Engineer: The target is the anti-sigma factor antagonist from Candidatus Cloacimonadota.

Target sequence: MDLDFKKDNDIGIIKISGRLVVSNAREFKENINKYIEQSRFLVLDLTDMDYIDSLGLGSLINCYKSITENDGDLYIAGLQSKPKTLFQITKAYLIFSIFDNVEEAIASLKQKIFSAVSQS

Starting minibinder: SRKERELRKKRILKEVLENVAYVVAEQEGPEHLRPEQLKEFYEIAREFFKKVKAAFDSEDFIKAALDIFEEYQDKMVDLVERAEAQNAADAQ

The two are predicted to dock like this:
């Protein structure tokens, strides 16, 4: 598993490459906790994630809960067909906003952030 | 309304966490684990499932399920690390 983190203004973009499974869950948890401290609006780029197990999915749900408890949000981009099966079986797609690509997820999240600021 | 949306989100998250528990109970262990290591893997998965099921009617199921999931993650990571170390040592 490889993790990469970039910021686009207030949005943190986390790229997960390879497999998100039990053997790397500790590494994932440690890095995600650092990224959450840097941005409360996240896009998970899963374009190059080719597998996820139930531990991996639970870790994503934990991340989502932590972010939303702090009035943030987490969007998913580029969910591939093999990991998508687990999202479908668990109905996890009902939790996450899922986009075909990172650019669409960023644009949508920026619009959400802008609308919230304009209303306050 | 905002309260109705938040209640719906909680209901959905509860259902998803229940579904994750069922997937954990049914999924096969990692292929590189030996039969004795897989016995412990399935026992940990079964314990997790039982704990989540016992918490099903709790006042804050979502928090309980996520806490139980964290414990499950820690146990599974520990098991896999111990198993890989043993397999490497036995190959010497």
């Amino acid at each position: 598993m490889d993790l990469d983190f970039k910021k686009d203004n207030d949005i943190g973009i986390i790229k997960i490459s390879g497999r998100l499974v039990v053997s790397n869950a500790r590494e994932f948890k440690e890095n995600i906790n650092k990224y959450i401290e840097q941005s409360r609006f996240l896009v998970l780029d899963l374009t190059d994630m080719d597998y996820i197990d139930s531990l991996g999915l639970g870790s994503l749900i934990n991340c989502y809960k932590s972010i939303t408890e702090n009035d943030g949000d987490l969007y998913i981009a580029g969910l591939q067909s093999k990991p998508k099966t687990l999202f479908q079986i668990t109905k996890a797609y009902l939790i996450f906003s899922i986009f075909d690509n990172v650019e669409e997820a960023i644009a949508s999240l920026k619009q959400k952030i802008f609308s919230a600021v304009s209303q306050s | 309304s905002r309260k109705e949306r938040e209640l719906r989100k909680k209901r959905i998250l509860k259902e998803v966490l229940e579904n994750v528990a069922y997937v954990v109970a049914e999924q096969e262990g990692p292929e590189h684990l030996r039969p004795e290591q897989l016995k412990e893997f399935y026992e940990i998965a079964r314990e997790f499932f039982k704990k989540v099921k016992a918490a099903f009617d709790s006042e804050d199921f979502i928090k309980a399920a996520l806490d139980i999931f964290e414990e499950y993650q820690d146990k599974m990571v520990d098991l896999v690390e111990r198993a890989e170390a043993q397999n490497a040592a036995d190959a010497q």

Analyst: Every structure and every shift in binding here is computed, with no measurement to confirm it.

Engineer: Is E43→D in the binder tolerated without loss of predicted affinity?

Analyst: Yes, predicted affinity is about the same. This helix 2 position makes no lasting target contact with either acid. The starting design remains the running best.

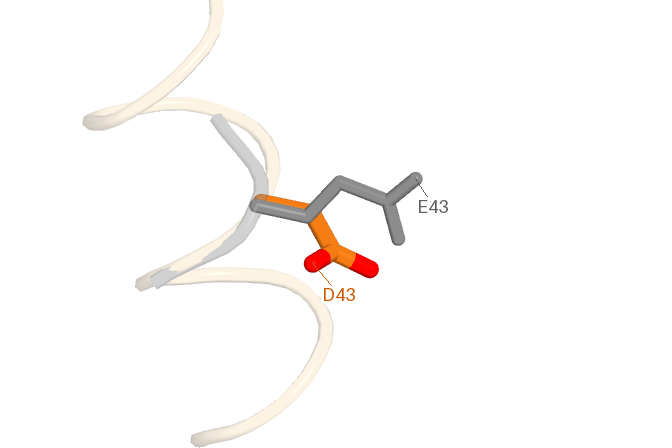
E43→D, with no target residue near enough to draw; close-ups show old side chains in gray, new ones in orange and target residues in blue. Only one of the repeated predictions is pictured each time, with dashes for its possible hydrogen bonds; the discussion ignores those that don't recur across predictions.

Engineer: Does V80→M make this a better binder?

Analyst: No, it's predicted to be no different. Valine and methionine both rest against the target's V22 from helix 3, and the extra length finds no new partner. V80 stays.

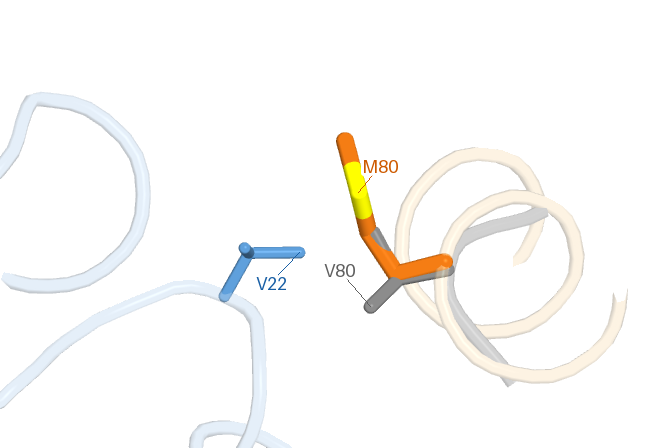
V80→M beside target V22.

Engineer: Is binding preserved, improved or reduced following E15→R?

Analyst: Preserved, in the prediction. Reversing this helix 1 charge removes a salt bridge to the target's K91, so that bridge seems to contribute little. With no gain, E15 stays.

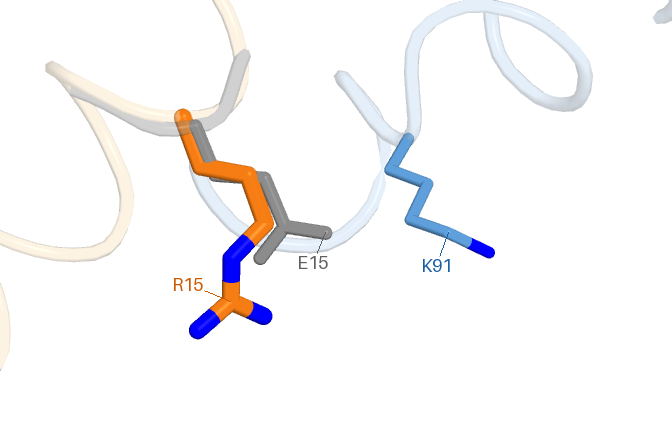
E15→R beside target K91.

Engineer: Are I62→T and E81→L tolerated together?

Analyst: No, predicted affinity falls, and both are dropped. In helix 3, the smaller, more polar threonine still touches the target's K65, while leucine cannot keep E81's salt bridge to target R26. Either change could be responsible.

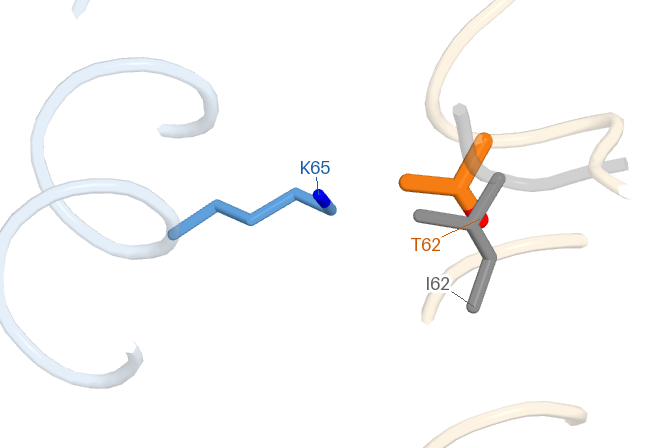
I62→T beside target K65.

Engineer: Does V77→A improve the binder?

Analyst: No, the computed result is much the same. This helix 3 residue keeps touching target R26 but loses target V22. Binder V23 also leaves target L86, while binder D78 gains a salt bridge to R26, perhaps compensating. V77 stays.

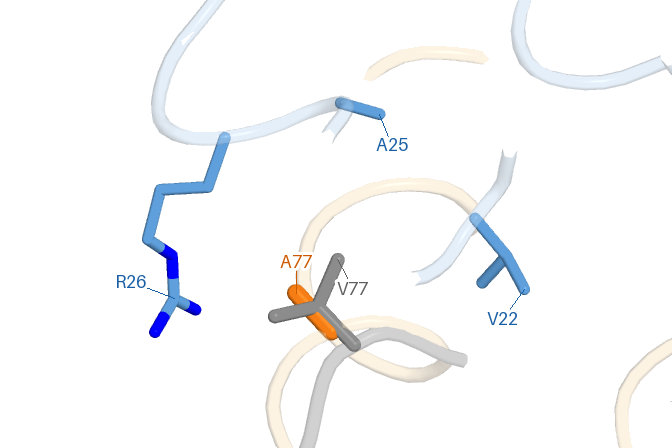
V77→A with target V22, A25 and R26.

Engineer: What happens to binding with V23→S and A25→L in the binder?

Analyst: It's predicted to improve, and this variant becomes the running best. In helix 1, position 23 trades a nonpolar contact with target L86 for a hydrogen bond to target S54. Binder Q27 adds contact with target D53 and a bond to S54's backbone. Position 25 has no steady target contact before or after. The polar pairing may explain the gain, but neither change is tested alone.

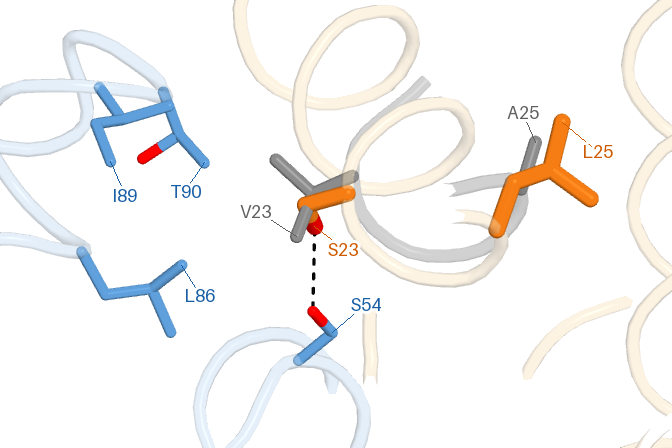
V23→S and A25→L, with target S54, L86, I89 and T90.

Engineer: Is Q27→E tolerated?

Analyst: Yes, with predicted affinity essentially unchanged. Glutamate keeps glutamine's hydrogen bonds to target S54 and rests against that residue. It also brings a negative charge close to target D53, and binder S23 loses its bond to S54, apparently at little net cost. Q27 stays.

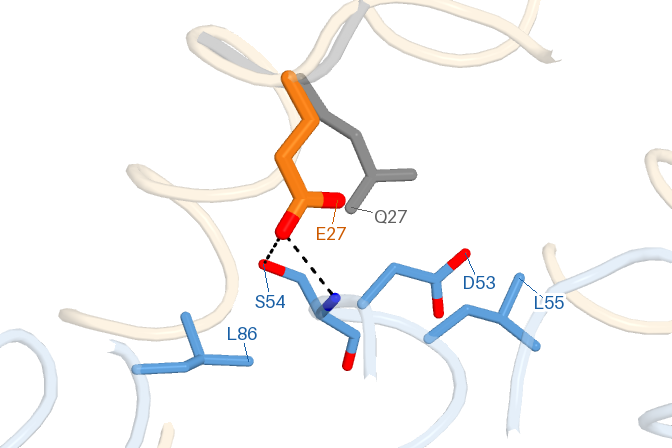
Q27→E with target D53, S54, L55 and L86.

Engineer: Do L17→Y and M76→L make a better binder?

Analyst: No, a worse one by prediction, so neither is kept. In helix 1, tyrosine meets target I61 as leucine did. In helix 3, L76 holds target L55 but loses methionine's reach to target V22. Ring bulk or that lost contact could outweigh a new bridge from binder D78 to target R26.

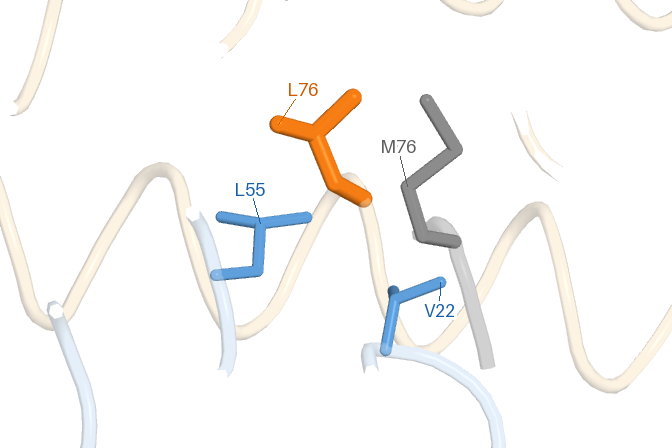
M76→L with target V22 and L55.

Engineer: Is binding preserved, improved or reduced following V16→D?

Analyst: Sharply reduced, in the prediction, and V16 stays. This helix 1 valine nestles against the target's K91, A92 and I95. With aspartate, no reliable bound arrangement emerges, so the explanation is an inference: burying a charge there is probably costly.

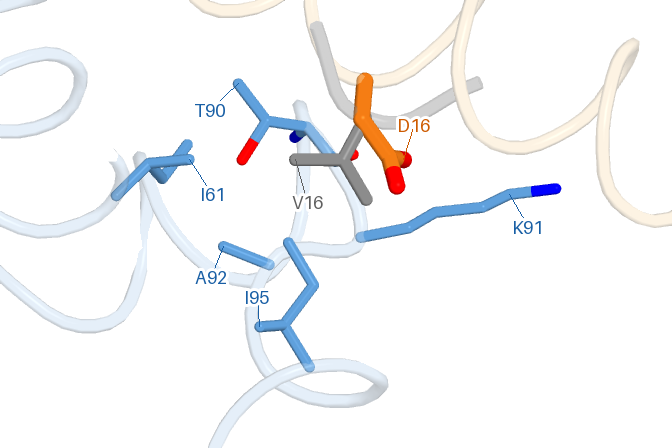
V16→D laid onto the earlier design's pose, with target I61, T90, K91, A92 and I95.

Engineer: Is V80→I tolerated?

Analyst: Yes, computed affinity holds about level. Isoleucine touches the target's V22 and S23, as valine does in the running best, and the salt bridge to target R26 passes from binder E81 to D74. Extra bulk again brings no benefit, so V80 stays.

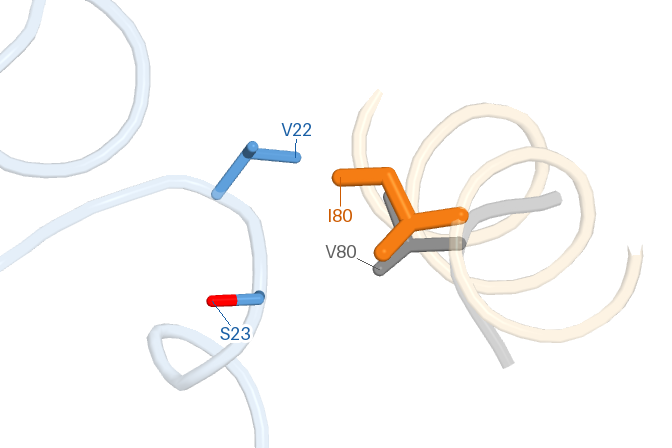
V80→I with target V22 and S23.

Engineer: Does V16→S make this a better binder?

Analyst: No, it's predicted to be comparable, and isn't adopted. Serine keeps valine's contact with target I95 and hydrogen-bonds to the target backbone at T90, K91 and A92. Nearby, binder V20 and V24 gain contacts while L13 loses one. The site seems to accept a small neutral polar group with bonding partners, which points to charge as aspartate's problem.

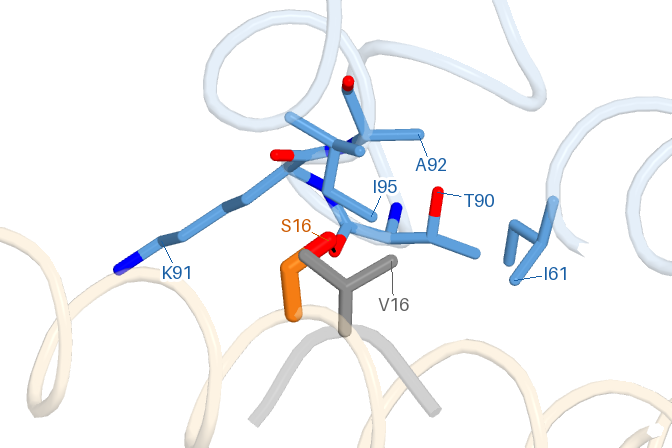
V16→S with target I61, T90, K91, A92 and I95.

Engineer: How does binding respond to L66→P with Q73→H?

Analyst: It's predicted to drop steeply, and both are discarded. P66 keeps target K65 but loses N62. H73 gives up glutamine's hydrogen bond to target S59 for one to the backbone of target R26. Binder L13, V77 and V80 also shed contacts. Proline lacks the backbone hydrogen a helix needs and may distort helix 3, though histidine could share the blame.

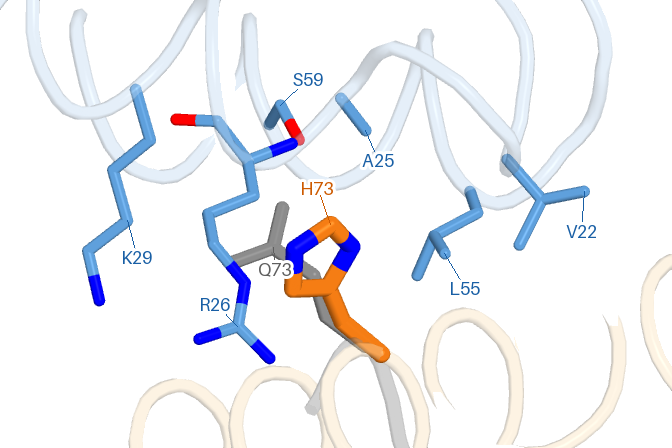
Q73→H with target V22, A25, R26, K29, L55 and S59.

Engineer: Are L17→F and I62→V tolerated together?

Analyst: No, modelled affinity declines, so both are dropped. F17 still meets target I61, and V62 rests on target K65, which isoleucine only grazes in the running best. Binder L13 loses K65, and V80 loses target S23. A ring at 17 may fit poorly, but both aromatic variants carry a second change.

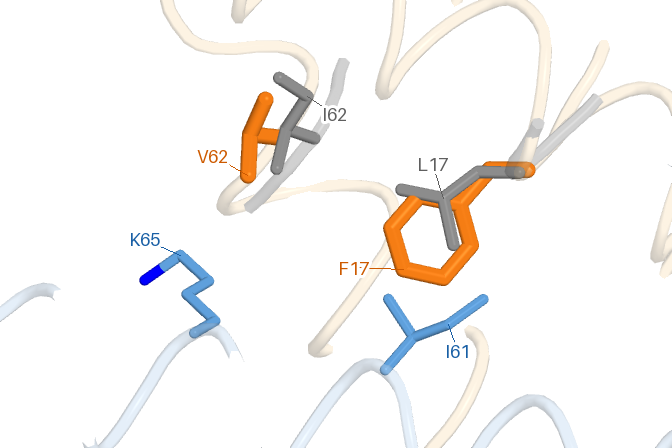
L17→F and I62→V with target I61 and K65.

Engineer: Do V20→S and E70→D improve the binder?

Analyst: No, they're predicted to make it much worse, and neither is kept. V20 in helix 1 sits against target L57 and T90, whereas serine only brushes them and S54. D70 in helix 3 retains the salt bridge to target K29. Lost nonpolar packing at 20 is the likelier cause, though it isn't isolated.

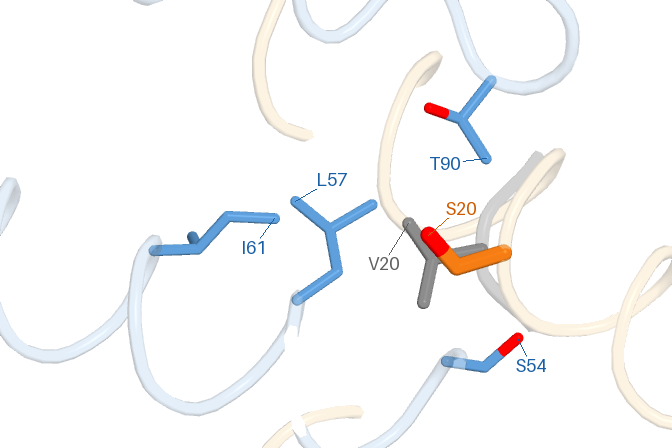
V20→S with target S54, L57, I61 and T90.

Engineer: Is binding preserved, improved or reduced following I62→L?

Analyst: Reduced, by prediction, so I62 stays. Leucine leans on target K65 more than isoleucine does, while binder L13 loses its contact with that lysine. The contacts don't clearly explain the decline; isoleucine's shape may matter within the binder itself.

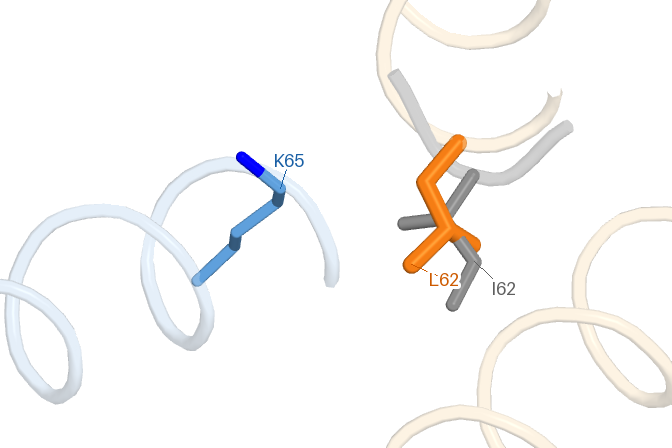
I62→L beside target K65.

Engineer: Is Q73→N tolerated?

Analyst: Yes, and predicted affinity even improves greatly, making this the running best. Glutamine touches the target's A25 and L55 and hydrogen-bonds to S59. Asparagine, one carbon shorter, bonds to L55's backbone and lies against G58. Binder V24 gains target S54 and L55, and binder D67 forms a salt bridge to target K65, although L13 and Q27 lose contacts. The shorter amide may let helix 3 settle more snugly over the glycine.

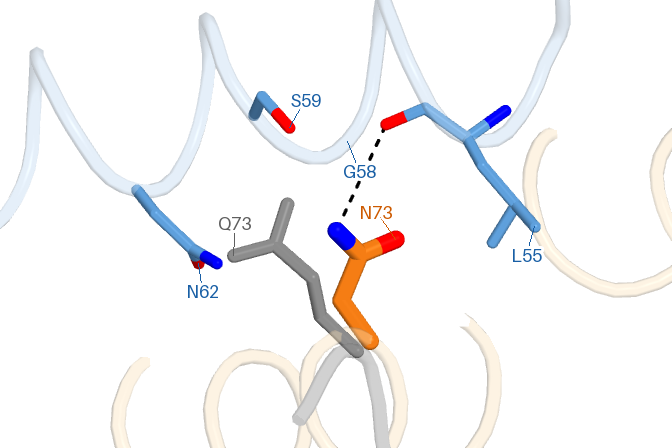
Q73→N, the old binder laid onto the new pose, with target L55, G58, S59 and N62.

Engineer: Does A45→L make this a better binder?

Analyst: No, it's about equal in the prediction, and A45 stays. Neither residue at this helix 2 position holds a target contact. Small shifts around binder V20, V24 and Q27 bring no evident net benefit.

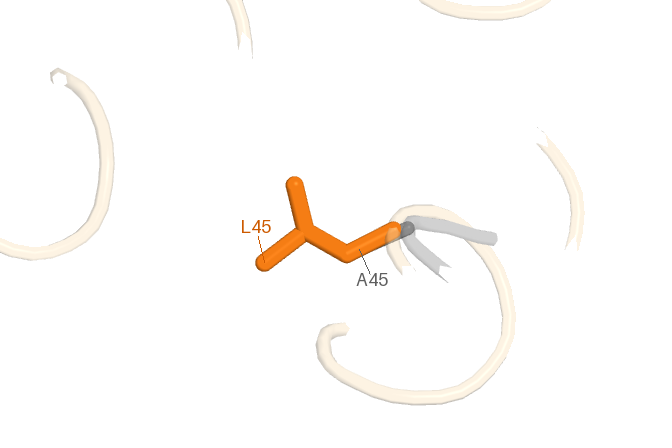
A45→L, with no target residue near enough to draw.

Engineer: Which design comes out best overall?

Analyst: The one carrying V23→S, A25→L and Q73→N, which is predicted to bind far better than the start, with a confidently modelled interface.

Final sequence: SRKERELRKKRILKEVLENVAYSVLEQEGPEHLRPEQLKEFYEIAREFFKKVKAAFDSEDFIKAALDIFEEYNDKMVDLVERAEAQNAADAQ

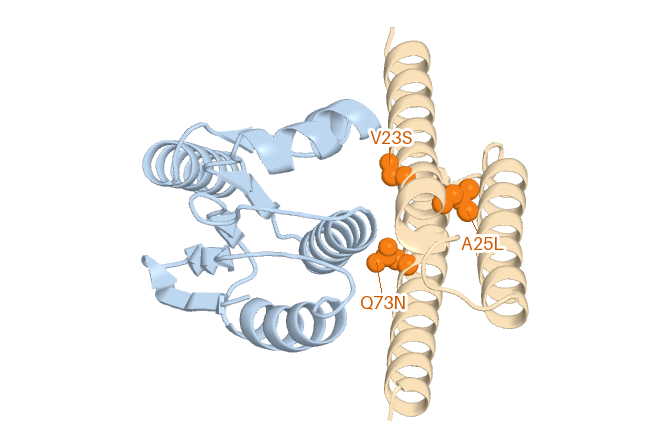
The final complex, with the target pale blue, the binder pale orange and side chains that differ from the start as orange spheres.

Engineer: What does this target want from a binder?

Analyst: The predictions favor an interface carried by helices 1 and 3. On helix 1, that means a small uncharged residue at 16 against target K91, A92 and I95, and probably leucine at 17 on target I61 and valine at 20 on target L57 and T90. Binder N19 and Q27 supply hydrogen bonds to target T90 and S54. S23 and L25 help as a pair, though neither holds a steady target contact in the final model.

On helix 3, the clearest gain comes from asparagine at 73, bonding to the backbone of target L55. Nonpolar binder F69, M76, V77 and V80 cover target G58, I61, L55, A25 and V22. Binder acids at 67, 70, 74, 78 and 81 pair with target K65, K29 and R26.

The predictions argue against aspartate at 16 and against replacing I62. From paired changes only, they also caution against rings at 17, serine at 20 and proline at 66. Extra bulk at 80 and the helix 2 changes bring no predicted gain.